Interviewer: A phenylalanine sits on a strand of the target, a LUD domain-containing protein from Eubacteriales, facing both helices of a 63-residue minibinder.

The target reads: MNDQETELYKRFKAKLEAVSGECYRVDTAIEAGELVCKVMIEKGINNVALLTSPIASKGNFVNQIQEKGIEVYTDHFREVTPEAHAGITQVSYAIAELGSLVQADQDASVDQRLCSTLVPIHIALVSTSKLIATLKDTMATLHNLPQIPGFVGFITGPSRTSDIERVLTIGVHGPKQLIVIFVDEKIEEVA

The starting binder reads: PSSMERLLPLMQKVYQQLKEQIEEYKEMGVPEKVLKHLEKILKMLKEEIEEAKEEIKEEEENQ

Co-folded model of the target and the binder:
């Protein structure tokens, strides 16, 4: 961990908190799972939709969550997310100057969208090594990938206020809480 | 091609995808403060795109 990463984190955290998001940073994927469990217990979460990811796998999130007596769902998200108390996803990048997250994929992911938008609480995991200073630098980073992403989406903070004035009632709600957890441990995908 | 000539197509693609995201969020009834934040990002991206176009034009005029 270096001083530049800490300054980027502080900038991101300030920007996210200005729009009522919550932001944390932990050293390891196991610690991220511990924090996720603590947050869920504190908020009275009894079930969660967990989208499989490198951080969640390395952190043994399924077992950690089950040991706390919380139901965890790892598939069938179309049926699960309308009733889920929270959703856990890993996102591609974070932009410090904006306090915003970026999801970049070859194709739009229905499951990513279900777990991040149809739940009242979105817990977003991101590698600290993917925290980038500016929108421009983020675009340059995407351009230099071995394969340029076919889909790029932005996550900018809680998409619903506690006062549900403008959210449609037809079972489609944006999350009212966004919790971002940066994980310093670098995790390589095996397959 | 300059770094801006290479980066411009990606920025334009991301701009179009963000526009589509904003329209979809409007249909979903997403709160205005979230829409305004996304529109701010869209405006910032548009400004970067226009700056890149001007840099490319200046380079062509100096050749």
């Amino acid at each position: 961990m270096n001083d530049q990463e800490t300054e980027l984190y502080k900038r991101f955290k300030a920007k996210l908190e200005a729009v009522s998001g919550e932001c944390y940073r932990v050293d390891t994927a196991i610690e991220a799972g511990e924090l996720v469990c603590k947050v869920m217990i504190e908020k009275g979460i009894n079930n969660v939709a967990l989208l499989t990811s490198p951080i969640a796998s390395k952190g043994n999130f399924v077992n950690q969550i089950q040991e706390k007596g919380i139901e965890v769902y790892t598939d069938h998200f179309r049926e699960v997310t309308p009733e889920a108390h929270a959703g856990i996803t890993q996102v591609s990048y974070a932009i410090a100057e904006l306090g915003s997250l970026v999801q970049a994929d070859q194709d739009a992911s229905v499951d990513q969208r279900l777990c991040s938008t149809l739940v009242p609480i979105h817990i977003a995991l991101v590698s600290t090594s993917k925290l980038i200073a500016t929108l421009k630098d983020t675009m340059a980073t995407l351009h230099n990938l071995p394969q340029i992403p076919g889909f790029v989406g932005f996550i900018t903070g809680p998409s619903r206020t506690s006062d549900i004035e403008r959210v449609l009632t037809i079972g489609v709600h944006g999350p009212k809480q966004l919790i971002v957890i940066f994980v310093d441990e670098k995790i390589e995908e095996v397959a | 091609p300059s770094s801006m000539e290479r980066l411009l197509p990606l920025m334009q693609k991301v701009y179009q995808q963000l526009k589509e995201q904003i329209e979809e969020y409007k249909e979903m009834g997403v709160p205005e403060k979230v829409l305004k934040h996304l529109e701010k990002i869209l405006k910032m991206l548009k400004e970067e795109i226009e700056e890149a176009k001007e840099e490319i034009k200046e380079e062509e005029e100096n050749q």

What kind of evidence do we have?

Designer: The structures and all changes in binding come from computation, with nothing measured. That phenylalanine is the target's Phe154. Binder helix 1 runs from the target's Met139 and His143 along its strand, while helix 2 covers its Leu98, Leu135 and Thr156.

Interviewer: What happens with p.Gln21Asn and p.Glu48Pro together?

Designer: Predicted binding is much weaker, with no reliable docked arrangement. In the starting binder, Gln21 hydrogen-bonds to the target's Phe154 backbone, and Glu48 rests against its Lys136. Asparagine may fall short, and proline may distort helix 2, but this round cannot separate them.

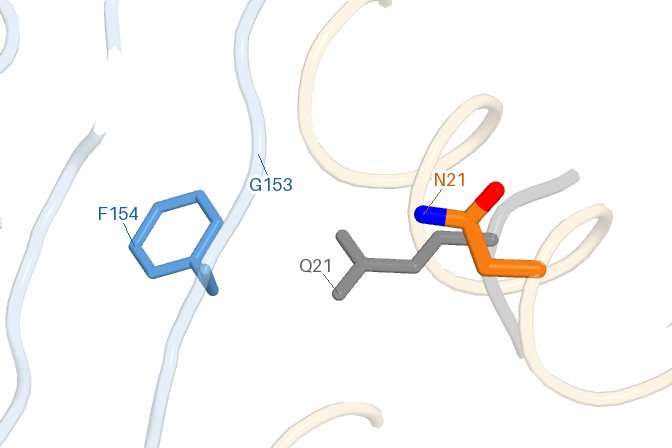
The p.Gln21Asn site beside target Gly153 and Phe154, with the old side chain gray, the new one orange and target residues blue. These views use one predicted model apiece and draw its polar contacts as dashes; the text counts only contacts that most of the models share.

Interviewer: And p.Gln17Met, in helix 1?

Designer: It is predicted to bind better and becomes the current lead. Glutamine hydrogen-bonds to the backbone of the target's Gly150 and Val152 and touches Phe151. Methionine gives up those bonds and lies against all three, suggesting that this stretch favors nonpolar cover.

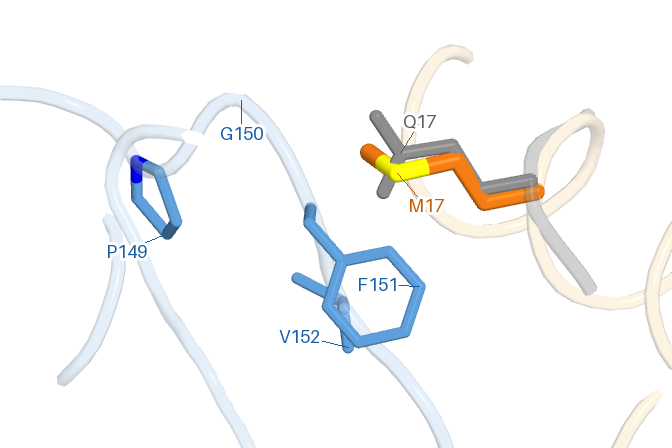
The p.Gln17Met mutation with target Pro149, Gly150, Phe151 and Val152.

Interviewer: What about p.Leu18Met with p.Ile41Tyr?

Designer: That pair is a far poorer predicted binder, with no dependable placement. The binder's Leu18 and Ile41 meet the target's Phe154 from opposite helices, and Ile41 also touches its Leu98 and Leu135. Tyrosine may crowd that space, though methionine could contribute too.

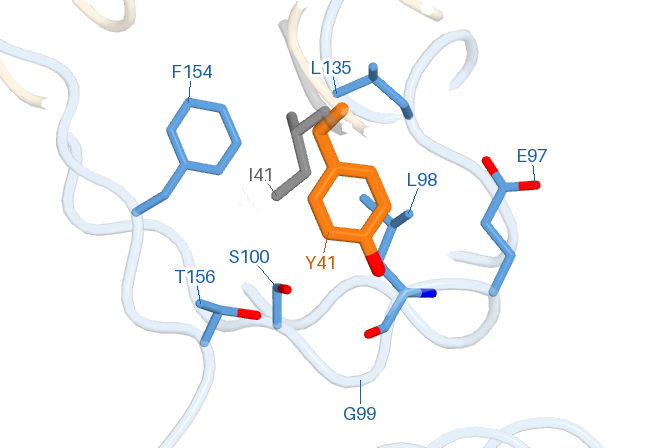
The p.Ile41Tyr variant overlaid on the earlier pose, near target Leu98, Leu135 and Phe154.

Interviewer: How does p.Lys33Asp fare?

Designer: Predicted binding is weaker. Lys33, in binder helix 2, hydrogen-bonds to the target's Ala18 backbone and touches its Val19. The shorter, negatively charged aspartate keeps no consistent contact. Backbone hydrogen bonds from the binder's Glu27 and Gly29 also disappear, so the cost may be partly indirect.

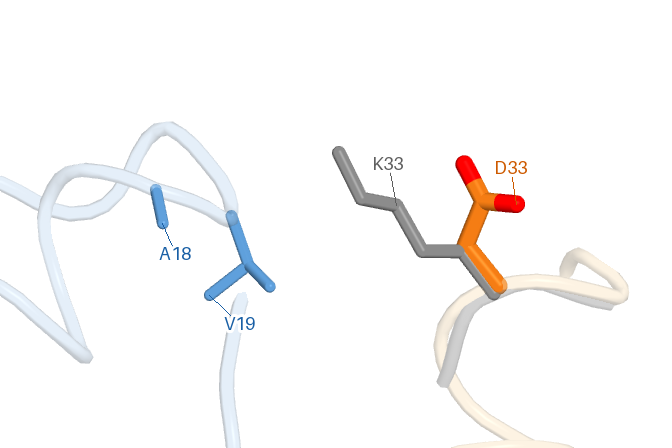
The p.Lys33Asp mutation beside target Ala18 and Val19.

Interviewer: And p.His37Gly, on the same helix?

Designer: It is predicted to bind worse. Histidine sits against the target's Leu98 and Thr156, hydrogen-bonding to Ser100, Thr156 and the Leu98 backbone. Glycine only grazes Thr156. Removing the side chain probably costs that network, and glycine also tends to loosen helices.

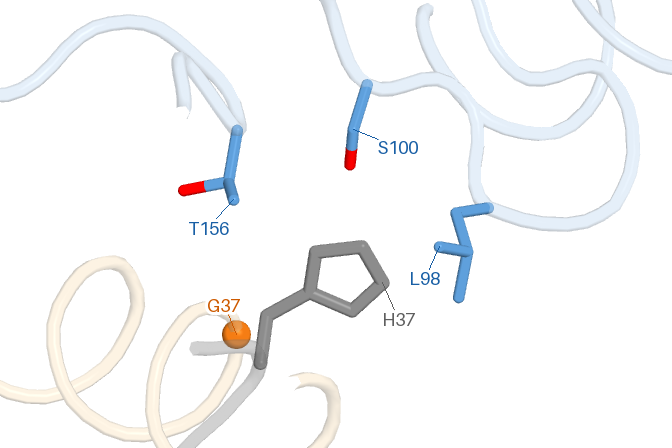
The p.His37Gly mutation with target Leu98, Ser100 and Thr156.

Interviewer: What comes of p.Leu7Lys plus p.Gln21Ile?

Designer: The result is a much poorer predicted binder, whose position on the target is uncertain. Lysine brings charge where the binder's Leu7 meets the target's Ala140 and His143. Isoleucine cannot make Gln21's side-chain hydrogen bond to the target's Phe154 backbone. Either could be responsible.

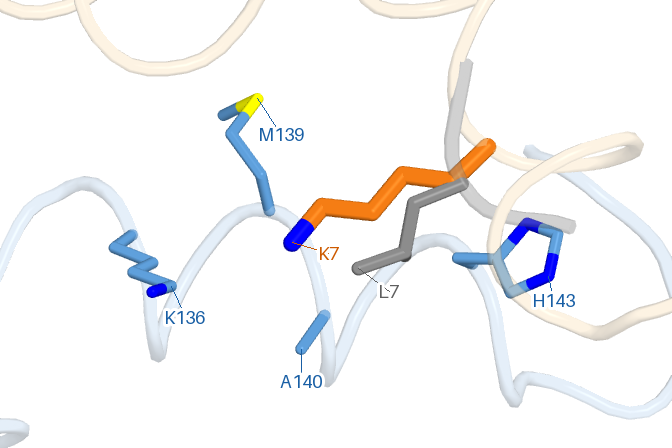
The p.Leu7Lys site near target Met139, Ala140 and His143.

Interviewer: And p.Leu10Phe with p.Val30Met?

Designer: Predicted binding is much stronger, and both enter the current lead alongside Met17. In helix 1, Phe10 keeps leucine's contacts with the target's Met139, Leu142 and His143 and adds Ile148 and Pro149. In the binder's loop, Met30 touches the target's Gly174, whereas valine touches Ser159. The ring plausibly fills a nonpolar hollow more fully, but neither mutation can be credited alone.

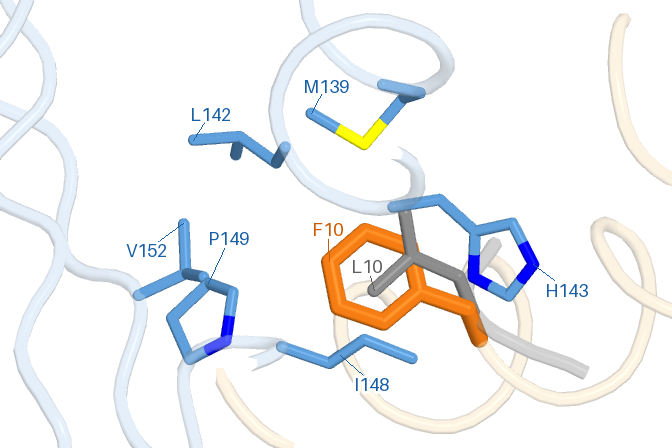
The p.Leu10Phe mutation among target Met139, Leu142, His143, Ile148 and Pro149.

Interviewer: What do p.Leu38Met and p.Leu45Val do together?

Designer: They give far weaker predicted binding, and no convincing complex emerges. These helix 2 leucines lean on the target's Thr156 and Met139, respectively. Methionine is more flexible, while valine is shorter and less suited to helices, so either might upset the fit.

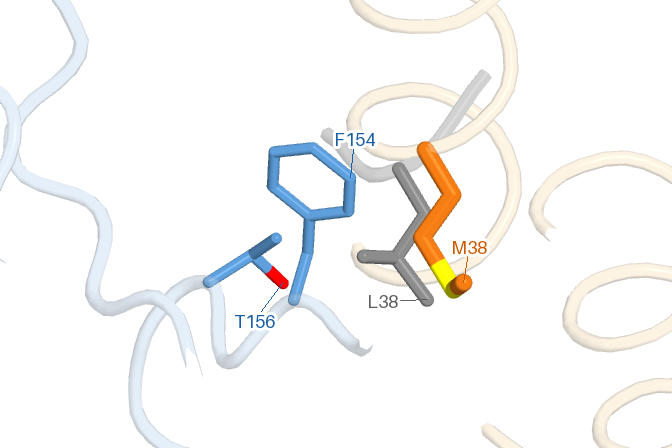
The p.Leu38Met site beside target Phe154 and Thr156.

Interviewer: How about p.Pro31Ser, in the loop?

Designer: Predicted binding is about the same, so the current lead keeps proline. Proline touches the target's Ser159 and Val172, while serine touches its Asp163. This loop position seems able to trade partners at little cost.

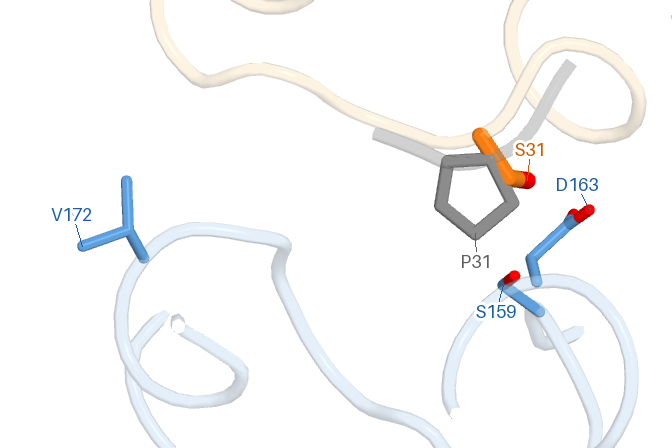
The p.Pro31Ser mutation with target Ser159, Asp163 and Val172.

Interviewer: And p.Ile41Phe?

Designer: It is predicted to bind much worse, with no trustworthy docking. Isoleucine nestles among the target's Leu98, Leu135 and Phe154. Phenylalanine is hydrophobic too, so shape is the likelier problem. That fits the earlier pair containing tyrosine: this space probably cannot take a ring.

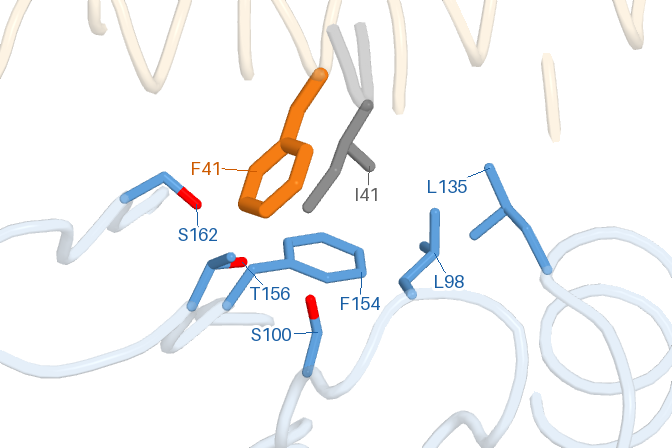
The p.Ile41Phe site among target Leu98, Leu135 and Phe154.

Interviewer: What does p.His37Arg do?

Designer: It makes a better predicted binder and joins the current lead. By this round, histidine only rests against the target's Thr156. Arginine touches its Val19, Thr156 and Gly157, and hydrogen-bonds to the Thr156 side chain and the backbone of Thr156, Gly157 and Pro158. Its reach and multiple donors appear to suit this loop, and glycine offers neither.

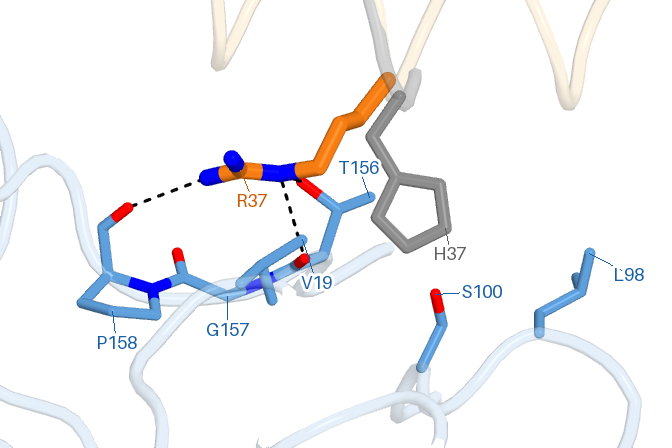
The p.His37Arg mutation with target Val19, Thr156, Gly157 and Pro158.

Interviewer: And p.Gln21Met?

Designer: Predicted binding is far weaker. Glutamine's hydrogen bond to the target's Phe154 backbone goes, and methionine hardly reaches that residue. Since the two are similar in length, the amide probably matters. The earlier asparagine and isoleucine pairs are consistent with needing both that group and its reach.

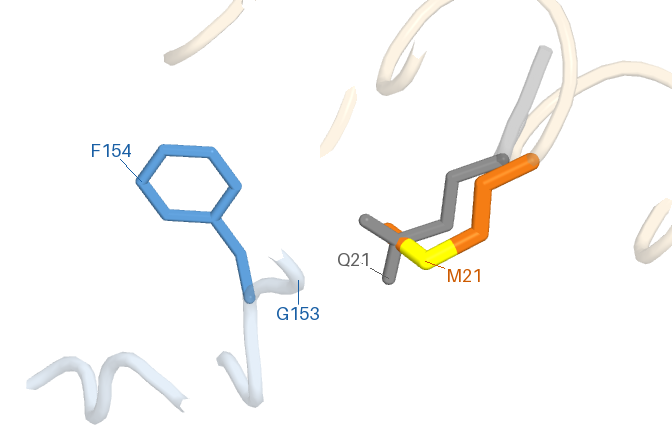
The p.Gln21Met mutation beside target Gly153 and Phe154.

Interviewer: What about p.Met17Gln, restoring the starting residue?

Designer: It is predicted to bind much worse. Glutamine regains hydrogen bonds to the target's Gly150 and Val152 backbone but loses methionine's packing across Gly150 to Val152. The binder's Arg37 also loses hold of the target's Gly157. Both directions favor methionine, so an extra hydrogen bond need not outweigh nonpolar contact.

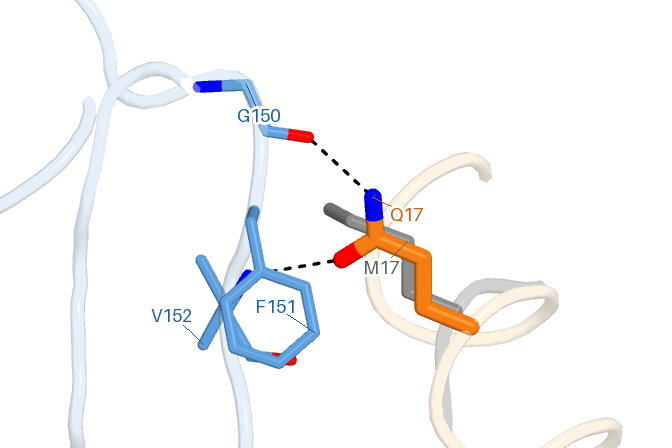
The p.Met17Gln mutation with target Gly150, Phe151 and Val152.

Interviewer: How does p.Leu18Ala turn out?

Designer: It is a poorer predicted binder. Leucine presses against the target's Phe154, which alanine scarcely brushes. The binder's Ile41 also loses the target's Leu135, and Arg37 loses a hydrogen bond to Thr156. The smaller side chain probably leaves a gap that unsettles nearby contacts.

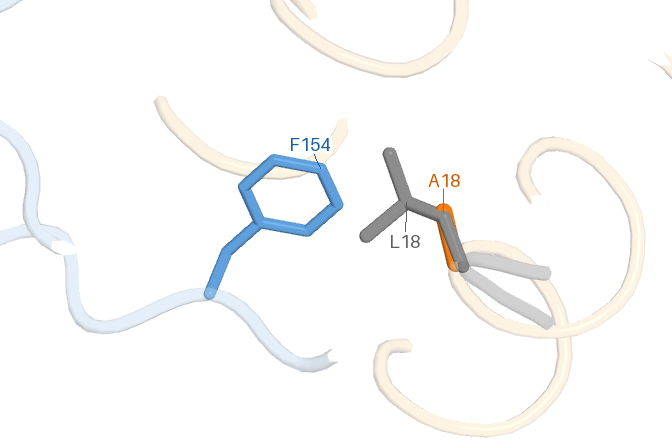
The p.Leu18Ala mutation beside target Phe154.

Interviewer: And p.Lys33Asp on the current lead?

Designer: Predicted binding is essentially unchanged, and lysine stays. Here Lys33 hydrogen-bonds to the target's Arg160 backbone. Aspartate does too, and also rests against that residue. Earlier it had no steady partner, which may explain why the same mutation fares differently.

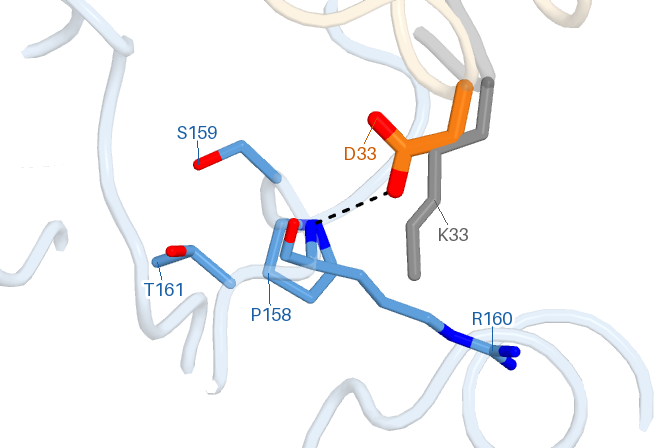
The p.Lys33Asp mutation with target Pro158, Ser159, Arg160 and Thr161.

Interviewer: Which design comes out best overall?

Designer: The one carrying p.Leu10Phe, p.Gln17Met, p.Val30Met and p.His37Arg. It is predicted to bind far better than the starting binder, with a confidently modelled interface.

Its sequence is: PSSMERLLPFMQKVYQMLKEQIEEYKEMGMPEKVLKRLEKILKMLKEEIEEAKEEIKEEEENQ

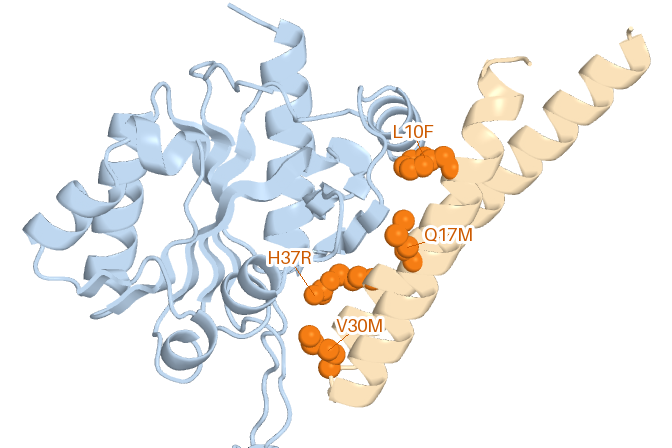
The final complex, with the target pale blue, the binder pale orange and side chains that differ from the start as orange spheres.

Interviewer: So what does this target want from a binder?

Designer: The predictions favor close-fitting nonpolar side chains around the target's Phe154 and Met139. On the binder, that means Leu18 and Ile41 flanking Phe154, and Met17 along the strand. Phe10 near the target's Ile148 and Pro149 and Met30 near its Gly174 are favored as a pair.

They also favor polar groups that reach the target's backbone: binder Gln21 to Phe154, and Arg37 to the loop from Thr156 to Pro158. Binder position 31 tolerates serine, while aspartate at 33 depends on its surroundings.

Avoid a ring at binder position 41, alanine at 18, glycine at 37, glutamine at 17 and losing the glutamine at 21. Keeping Leu7, Leu38, Leu45 and Glu48 is prudent, though their evidence comes only from paired mutations.